Student: The target is transcription factor Pcc1 from a Candidatus Aenigmatarchaeota archaeon: MHEATLILKCSRPELVKQSLEPDIKNDETVETVLNVKNDVLEIVIKSKKLNYLKAVINSYISTVNMLEEVDKIG

The starting nanobody is: QVQLQESGGGLVEAGGSLRLSCLGSGLISSFNVMGWFRQAPGKEREFVASILSIGGRTNYADSVKGRFTISRDNAKNTVYLQMSSLKPEDTAVYYCAGASAFGPAVWGQGTQVTVSS

Predicted starting complex, target first:
Amino acid sequence: MHEATLILKCSRPELVKQSLEPDIKNDETVETVLNVKNDVLEIVIKSKKLNYLKAVINSYISTVNMLEEVDKIG
Amino acid sequence: QVQLQESGGGLVEAGGSLRLSCLGSGLISSFNVMGWFRQAPGKEREFVASILSIGGRTNYADSVKGRFTISRDNAKNTVYLQMSSLKPEDTAVYYCAGASAFGPAVWGQGTQVTVSS
């Protein structure tokens, strides 16, 4: 079981958590837990396969990147 | 670099429907997430909907849940926003966006949606 923890400083971590909401899919190959602490979003990801872990990490970083770009524009 | 072009905007009566399309100049599968945002006059651009490349997980702003559906067709290299039960409050310029972990988000130029009462 591979595990990664992402600690992401976000301007709107509750909005980002809502956008990533973990209740959509519990998957036997990937488990994700989201926690908000002050201005930080913590994402704990567990996967049986390293390539799935890599892909899920990239997806979450990309989502945060997009939402932070909205703050810069807005 | 993939470029994004929106289409399908226009004038529509309240209660009506529109389908927005976002066509990529290159493979949209290169993005980890794609989404729709909107900006009404005098307001900040706001999140509408997103779709992840892995598993196709979707998310929606509360104001559009149950009325809007985001979907992706990789064979046509297009992301859609199906809008139903439209309200005057949905009037805005709608922007398509895509992002990956390593670089700035890519934005389309926008398409106007106007909902008349």
């Amino acid at each position: 079981m591979h595990e990664a923890t992402l600690i992401l400083k976000c301007s709107r971590p509750e909005l980002v958590k809502q956008s990533l909401e973990p209740d959509i899919k519990n998957d036997e190959t990937v488990e994700t837990v989201l926690n908000v602490k002050n201005d930080v979003l913590e994402i704990v990801i567990k996967s049986k396969k390293l390539n799935y872990l890599k892909a899920v990490i990239n997806s979450y970083i990309s989502t945060v990147n997009m939402l932070e770009e909205v703050d810069k524009i807005g | 670099q993939v470029q994004l072009q929106e289409s399908g905007g226009g004038l529509v009566e309240a209660g009506g429907s529109l389908r927005l399309s976002c066509l990529g100049s290159g493979l949209i599968s290169s993005f980890n997430v794609m989404g729709w945002f909107r900006q009404a006059p005098g307001k900040e651009r706001e999140f509408v909907a997103s779709i992840l490349s892995i598993g196709g997980r979707t998310n929606y702003a509360d104001s559009v849940k149950g009325r809007f559906t985001i979907s992706r067709d990789n064979a046509k290299n297009t992301v859609y926003l199906q809008m139903s039960s439209l309200k005057p409050e949905d009037t805005a310029v709608y922007y398509c966006a895509g992002a990956s972990a390593f670089g700035p988000a890519v934005w389309g130029q926008g398409t106007q949606v106007t909902v008349s009462s």

Tutor: All structures and outcomes here are computed predictions, and none has been tested by experiment.

Student: Numbering each chain sequentially, the first round mutates the binder with N32D, L52F and A101G. What happens?

Tutor: Predicted affinity increases, so this becomes the running best. In CDR2, Leu52 only grazes the target, whereas the larger Phe52 lies against its Ser59 and Tyr60. In CDR1, Asp32 keeps the hydrogen bond to target Ser62 and adds a backbone-mediated one to Ser59. In CDR3, Gly101 gives up contact with target Ile61. The aromatic ring plausibly fills space better, but the mutations share the credit.

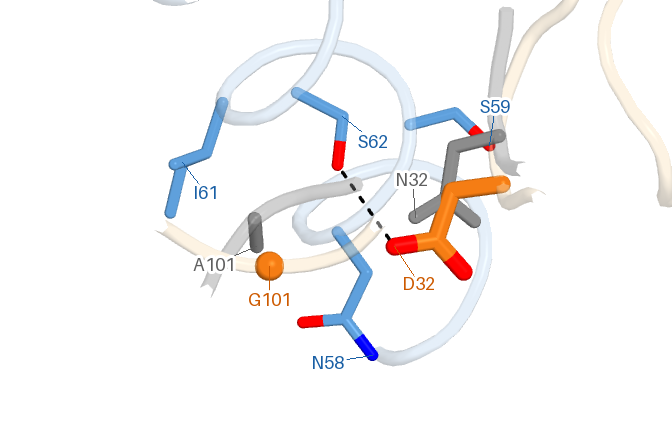
N32D and A101G by target Asn58, Ser59, Ile61 and Ser62, with old side chains gray, new ones orange and target residues blue. Throughout, dashed lines are the polar contacts of just the one model drawn; the description keeps to bonds found in a majority of the models.

Student: What about N59Y, in CDR2?

Tutor: It is expected to help and is carried forward. Asn59 rests only on target Leu20. Tyrosine extends across the target's Leu20, Glu21, Pro22 and Tyr60, and hydrogen bonds to that Tyr60. A broad ring with a polar tip seems to suit this partly hydrophobic patch.

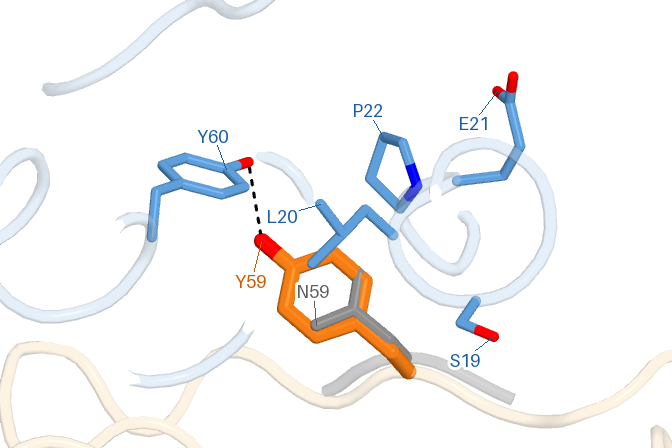
N59Y with target Ser19, Leu20, Glu21, Pro22 and Tyr60.

Student: How do V33Y, R57K and G103L fare together?

Tutor: They are predicted to be very damaging, and are dropped. No reliable binding arrangement emerges, so only the old contacts offer clues. Binder Val33 sits against target Ser62, Thr63 and Met66, where tyrosine may be too bulky. Replacing Arg57, which hydrogen bonds to target Asn26, or the flexible Gly103 could also contribute.

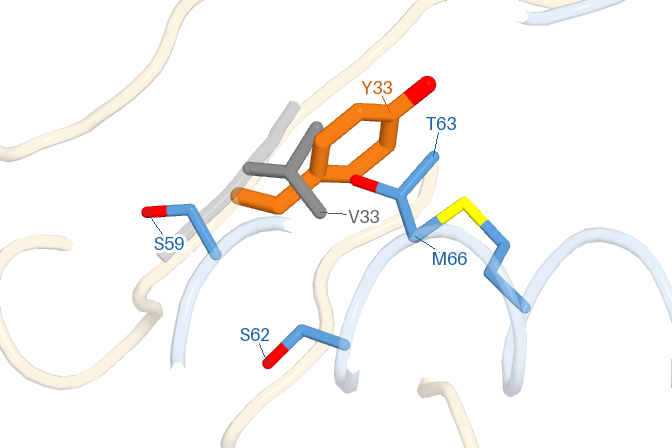
V33Y with target Ser59, Ser62, Thr63 and Met66.

Student: Next come D32S, F52H, I54W and R57Y.

Tutor: Predicted affinity decreases sharply, the placement becomes uncertain, and the running best stands. Binder Asp32, Phe52 and Ile54 all meet the target helix running from Tyr52 through Ser62. Serine has less reach, histidine is more polar, and tryptophan may crowd the target's Tyr52, Ala55 and Val56. Their effects can't be separated from that of R57Y.

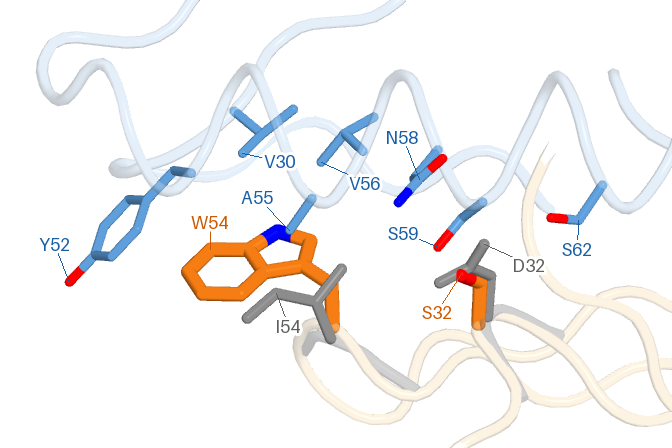
I54W and D32S with target Val30, Tyr52, Ala55, Val56, Asn58, Ser59 and Ser62.

Student: And F52M with the reversions Y59N and G101A?

Tutor: This set is expected to hurt and is not kept. Met52 still reaches target Ser59 and Tyr60, and Ala101 touches target Asn58. But Asn59 retreats to target Ser19 and Leu20, losing the wider coverage and the hydrogen bond to Tyr60. Given round two, removing tyrosine is a likely contributor.

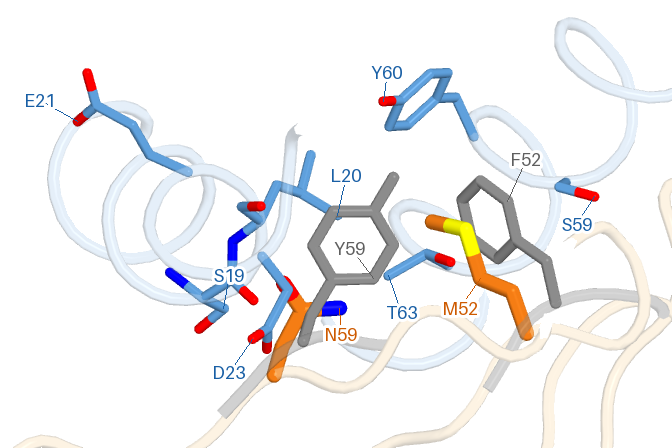
Y59N and F52M with target Ser19, Leu20, Glu21, Asp23, Ser59, Tyr60 and Thr63.

Student: What if G101A is paired with F102D?

Tutor: The pair is predicted to be tolerated, with no clear gain, so the running best stays. Binder Phe102 leans on target Ile61, while Asp102 makes no lasting contact. Ala101 retains the backbone hydrogen bond to target Ser62, though not to Asn65. The phenylalanine looks dispensable in this combination.

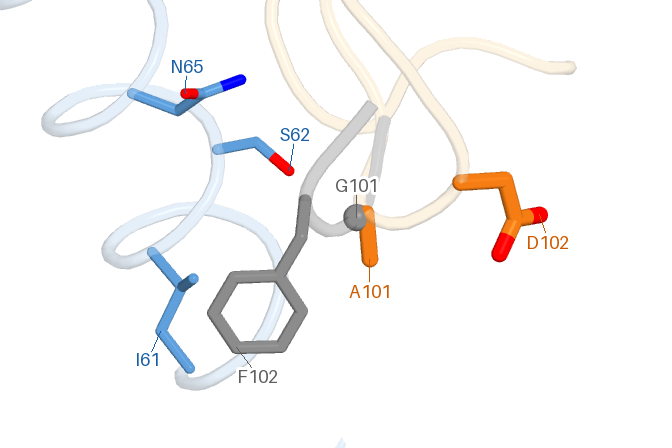
G101A and F102D with target Ile61, Ser62 and Asn65.

Student: What do G55D in CDR2 and A105V in CDR3 do?

Tutor: They are predicted to be advantageous, and both join the running best. Gly55 has no steady partner, but Asp55 sits against target Tyr52 and hydrogen bonds to it, a natural pairing of carboxylate and hydroxyl. Ala105 touches target Met66 and makes a backbone hydrogen bond to Glu69; branched Val105 trades that bond for packing across Asn65, Met66 and Glu69. Either mutation could account for the gain.

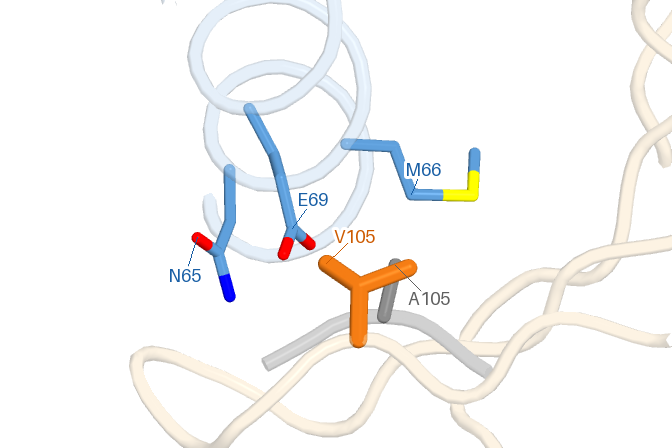
A105V with target Asn65, Met66 and Glu69.

Student: Suppose we take R57H, Y59R, G101I and V105W.

Tutor: That is expected to hurt badly and is discarded. The model finds no convincing complex. Binder Arg57, which by now forms a salt bridge with target Asp27, is replaced, as is the Tyr59 ring over target Leu20 and Tyr60. Much larger side chains also enter CDR3 beside the target's Ser62 and Met66. Crowding is plausible, but the cause is unresolved.

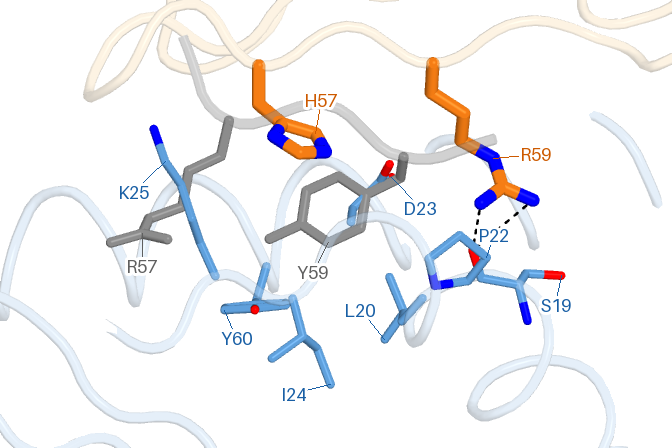
Y59R and R57H with target Ser19, Leu20, Pro22, Asp23, Ile24, Lys25 and Tyr60.

Student: How about R57G, S100R, G101A and F102D?

Tutor: Predicted affinity increases, and all four are carried forward. Binder Ser100 hardly reaches target Ser62, while Arg100 makes a backbone hydrogen bond to it. Ala101 nestles against target Asn58 and Ile61, and Asp102 again has no steady partner. Gly57 abandons arginine's links to target Lys25, Asp27 and Thr29, so these appear nonessential. G101A with F102D was neutral earlier, which points toward the other mutations without isolating either.

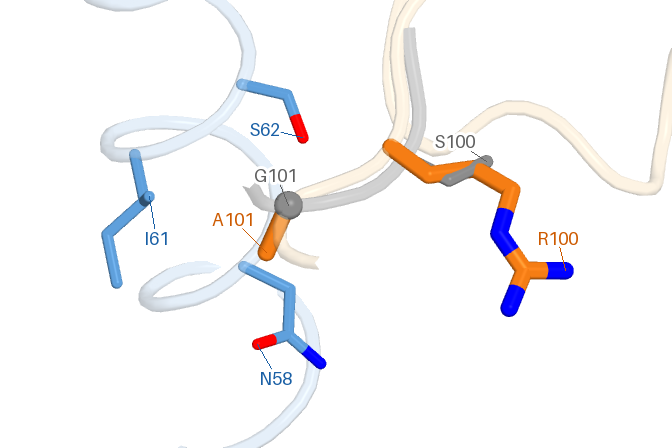
G101A and S100R with target Asn58, Ile61 and Ser62.

Student: Staying in CDR3, what comes of R100Y and G103R?

Tutor: They are predicted to be damaging, and neither is kept. The backbone hydrogen bonds from binder position 100 to target Ser62 and from 103 to Asn65 survive, and Tyr100 adds one to Asn65. Elsewhere, binder Asp55 loses its packing on target Tyr52, but with other contacts gained, the interface offers no clear explanation.

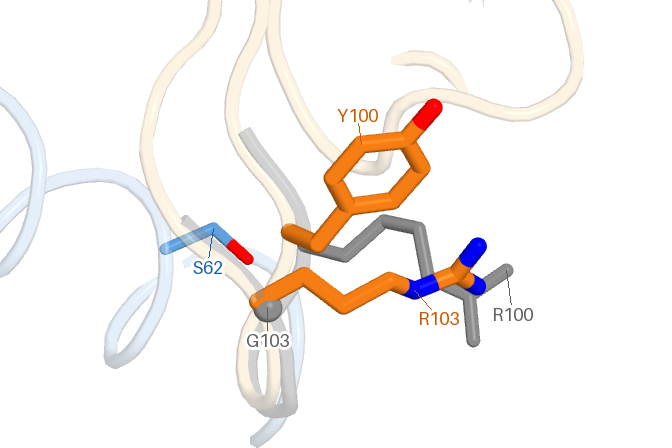
R100Y and G103R with target Ser62.

Student: And P104T alone?

Tutor: It is expected to help, and gives a new running best. Neither proline nor threonine holds a contact with the target, so the effect is probably indirect. Removing proline's ring may let CDR3 settle differently: the backbone hydrogen bond to target Asn65 shifts from binder Gly103 to Arg100, and binder Ala97 now meets target Met66.

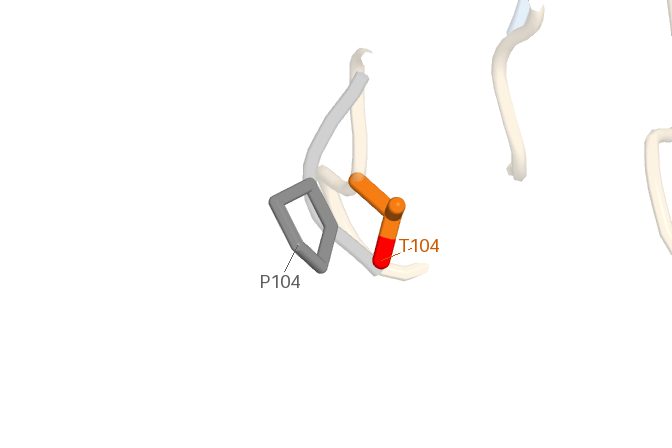
P104T, with no target residue close enough to draw.

Student: What does G103Y do next door?

Tutor: Predicted affinity decreases, so glycine stays. Gly103 only brushes target Asn65, while tyrosine packs against it, and the added contact doesn't explain the decline. The loop may need backbone angles that glycine adopts easily, which would also fit the setbacks in sets containing G103L and G103R.

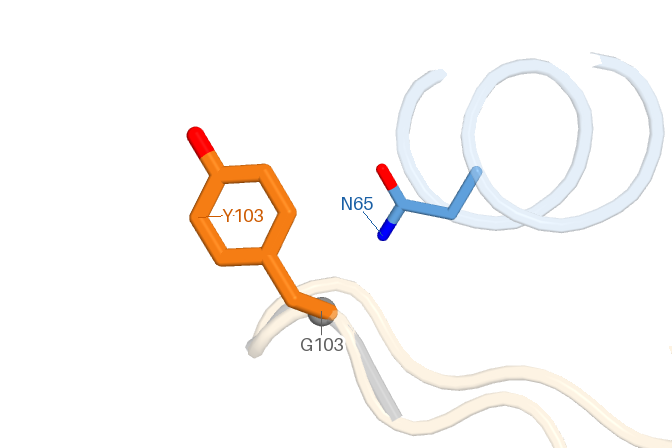
G103Y with target Asn65.

Student: What about D55G together with R100Y?

Tutor: The pair is predicted to be severely damaging and is set aside. Gly55 loses the hydrogen bond and nearly all contact with target Tyr52. Tyr100 loses the backbone hydrogen bonds that Arg100 makes to target Ser62 and Asn65. Separate parts of the interface loosen together, so neither mutation takes the blame alone.

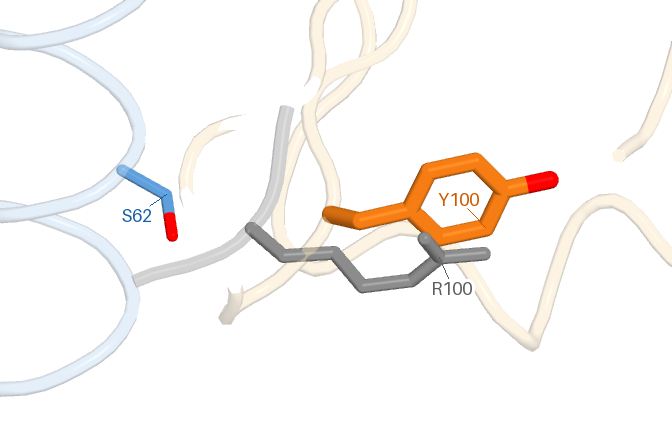
R100Y with target Ser62.

Student: Then there's D32G, Y59L and R100S.

Tutor: Predicted affinity decreases steeply, no dependable binding mode remains, and the running best is unchanged. Glycine removes the Asp32 side chain from target Asn58 and Ser62, leucine replaces the ring over target Leu20 and Asp23, and serine returns to a position where it previously made little contact. The combined losses may be too much.

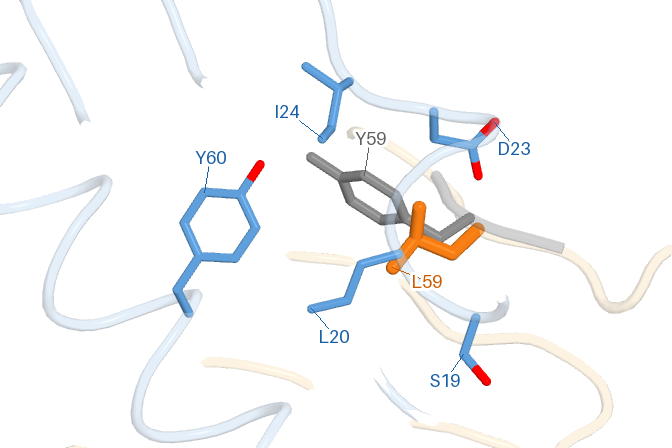
Y59L with target Ser19, Leu20, Asp23, Ile24 and Tyr60.

Student: How does V105P compare?

Tutor: It is expected to hurt, so valine remains. Proline touches the same target residues, Asn65, Met66 and Glu69, but binder Arg100 loses its backbone hydrogen bond to target Ser62. As at position 104, proline may constrain the loop unfavorably.

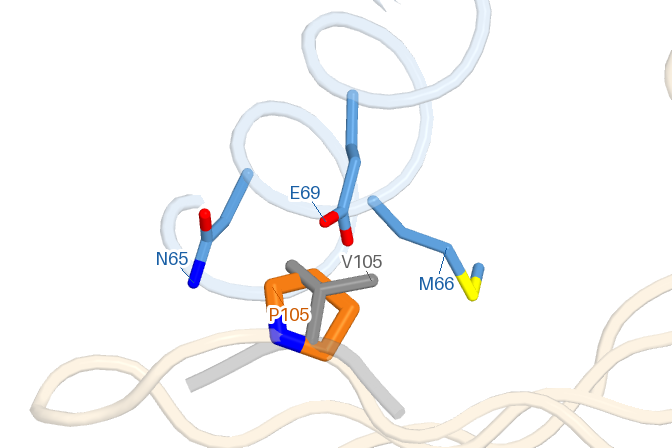
V105P with target Asn65, Met66 and Glu69.

Student: What happens with V33L, D55R and V105T?

Tutor: These are expected to hurt greatly and are left behind. Without a trustworthy complex, I can only suggest reasons. Leucine may overfill Val33's space beside target Ser62 and Met66, arginine can't accept a hydrogen bond from target Tyr52 as aspartate can, and threonine brings a hydroxyl near the greasy Met66.

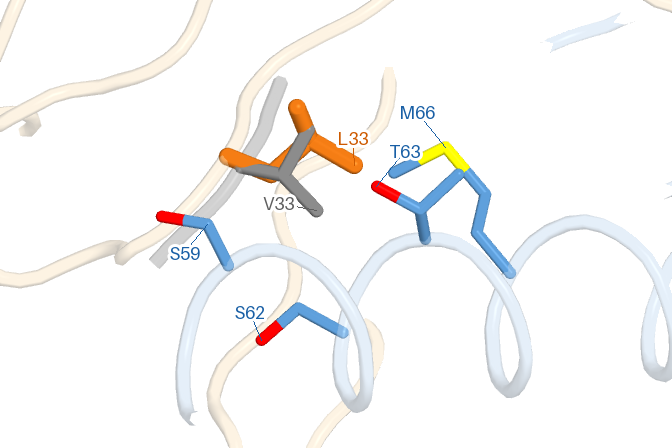
V33L with target Ser59, Ser62, Thr63 and Met66.

Student: And the larger relatives, D32E and F52W?

Tutor: Predicted affinity decreases, and the running best holds. Glu32 still hydrogen bonds to target Ser62. Trp52 gains a hydrogen bond to target Thr63 but loses phenylalanine's contact with Val56. Binder Asp55 also stops packing on target Tyr52, and Arg100 loses its bond to Ser62, suggesting that the extra bulk shifts neighboring contacts.

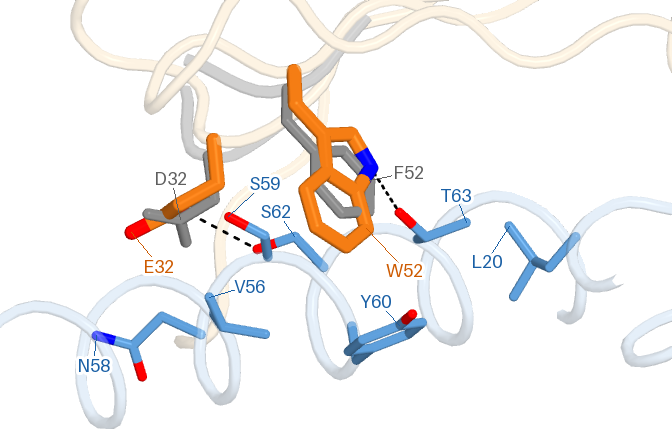
F52W and D32E with target Leu20, Val56, Asn58, Ser59, Tyr60, Ser62 and Thr63.

Student: What about F52G, Y59R, A99S and R100K?

Tutor: The set is predicted to be highly damaging and is not adopted. Gly52 gives up all of phenylalanine's packing on target Val56, Ser59 and Tyr60, probably leaving a gap. Arg59 still touches target Leu20 and Asp23, and Ser99 adds a hydrogen bond to the backbone of target Ser62, but Lys100 loses its bond to that serine. The missing ring is a plausible cause, though it isn't isolated.

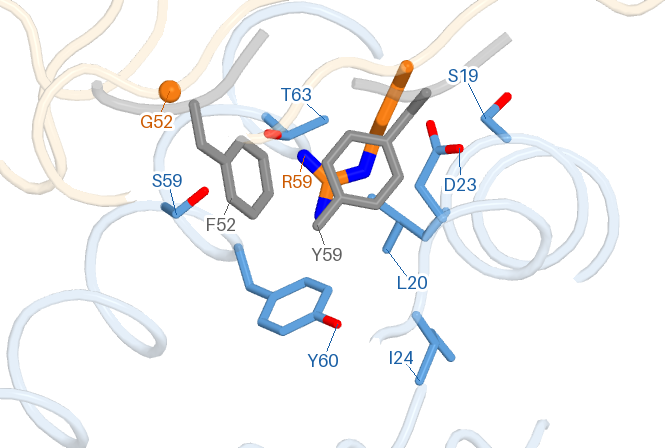
Y59R and F52G with target Ser19, Leu20, Asp23, Ile24, Ser59, Tyr60 and Thr63.

Student: And V33Q, F52P and Y59F?

Tutor: Predicted affinity decreases greatly, so these are dropped. Gln33 keeps valine's contacts and adds a hydrogen bond to target Ser59, while Phe59 covers target Leu20, Asp23 and Tyr60. Pro52, however, scarcely reaches the target, and binder Asp55 loses its hydrogen bond to target Tyr52. Lost packing at binder position 52 again looks a likely contributor.

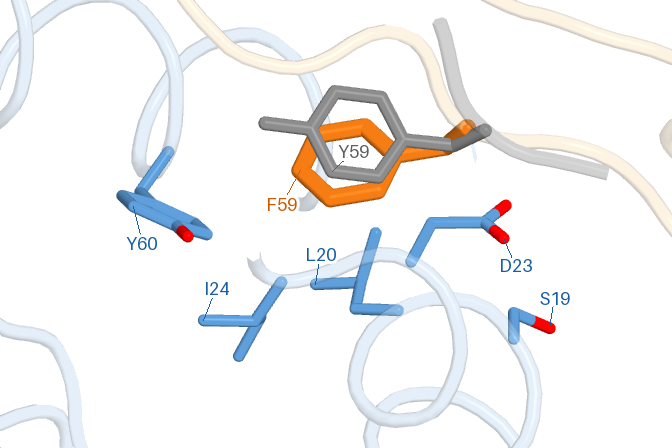
Y59F with target Ser19, Leu20, Asp23, Ile24 and Tyr60.

Student: Which design is best overall?

Tutor: The one from round eleven, with N32D, L52F, G55D, R57G, N59Y, S100R, F102D, P104T and A105V. Its interface is confidently modelled, and its predicted affinity is far above the starting design's: QVQLQESGGGLVEAGGSLRLSCLGSGLISSFDVMGWFRQAPGKEREFVASIFSIDGGTYYADSVKGRFTISRDNAKNTVYLQMSSLKPEDTAVYYCAGARADGTVVWGQGTQVTVSS

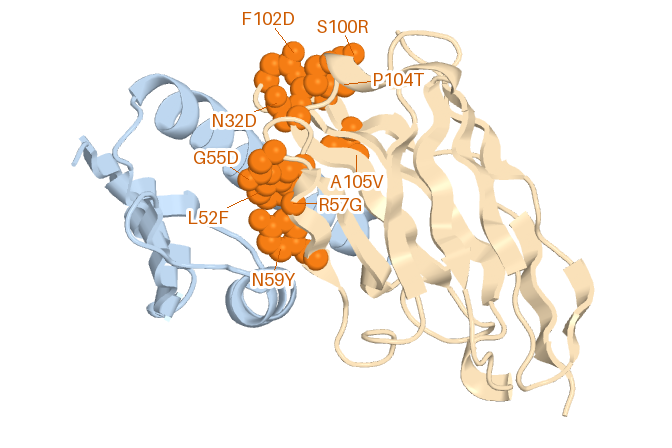
The final complex, with the target pale blue, the binder pale orange and side chains that differ from the start as orange spheres.

Student: So what does this target want from a binder?

Tutor: The predictions favor close coverage of the target helix from Tyr52 to Ile73, along with the patch from Ser19 to Asp23. In CDR2, they favor Phe52 against target Val56, Ser59 and Tyr60, Tyr59 over target Leu20 and Asp23, and Asp55 hydrogen bonding to target Tyr52. Around target Met66, they favor the compact hydrophobic Val33, Ala97, Ala99 and Val105, with framework Phe37, Phe47 and Trp107 covering target Leu67, Val70 and Ile73.

Target Ser62 is the polar hub, hydrogen bonded by binder Asp32 and through backbone links at Arg100 and Ala101. At the edges, binder Glu44 and Lys65 form salt bridges with target Arg12 and Asp23.

The predictions argue against proline at binder positions 104 and 105 and tyrosine in place of Gly103. Less certainly, since those mutations came in groups, they disfavor enlarging Val33, replacing Phe52, or giving up Asp32 or Asp55.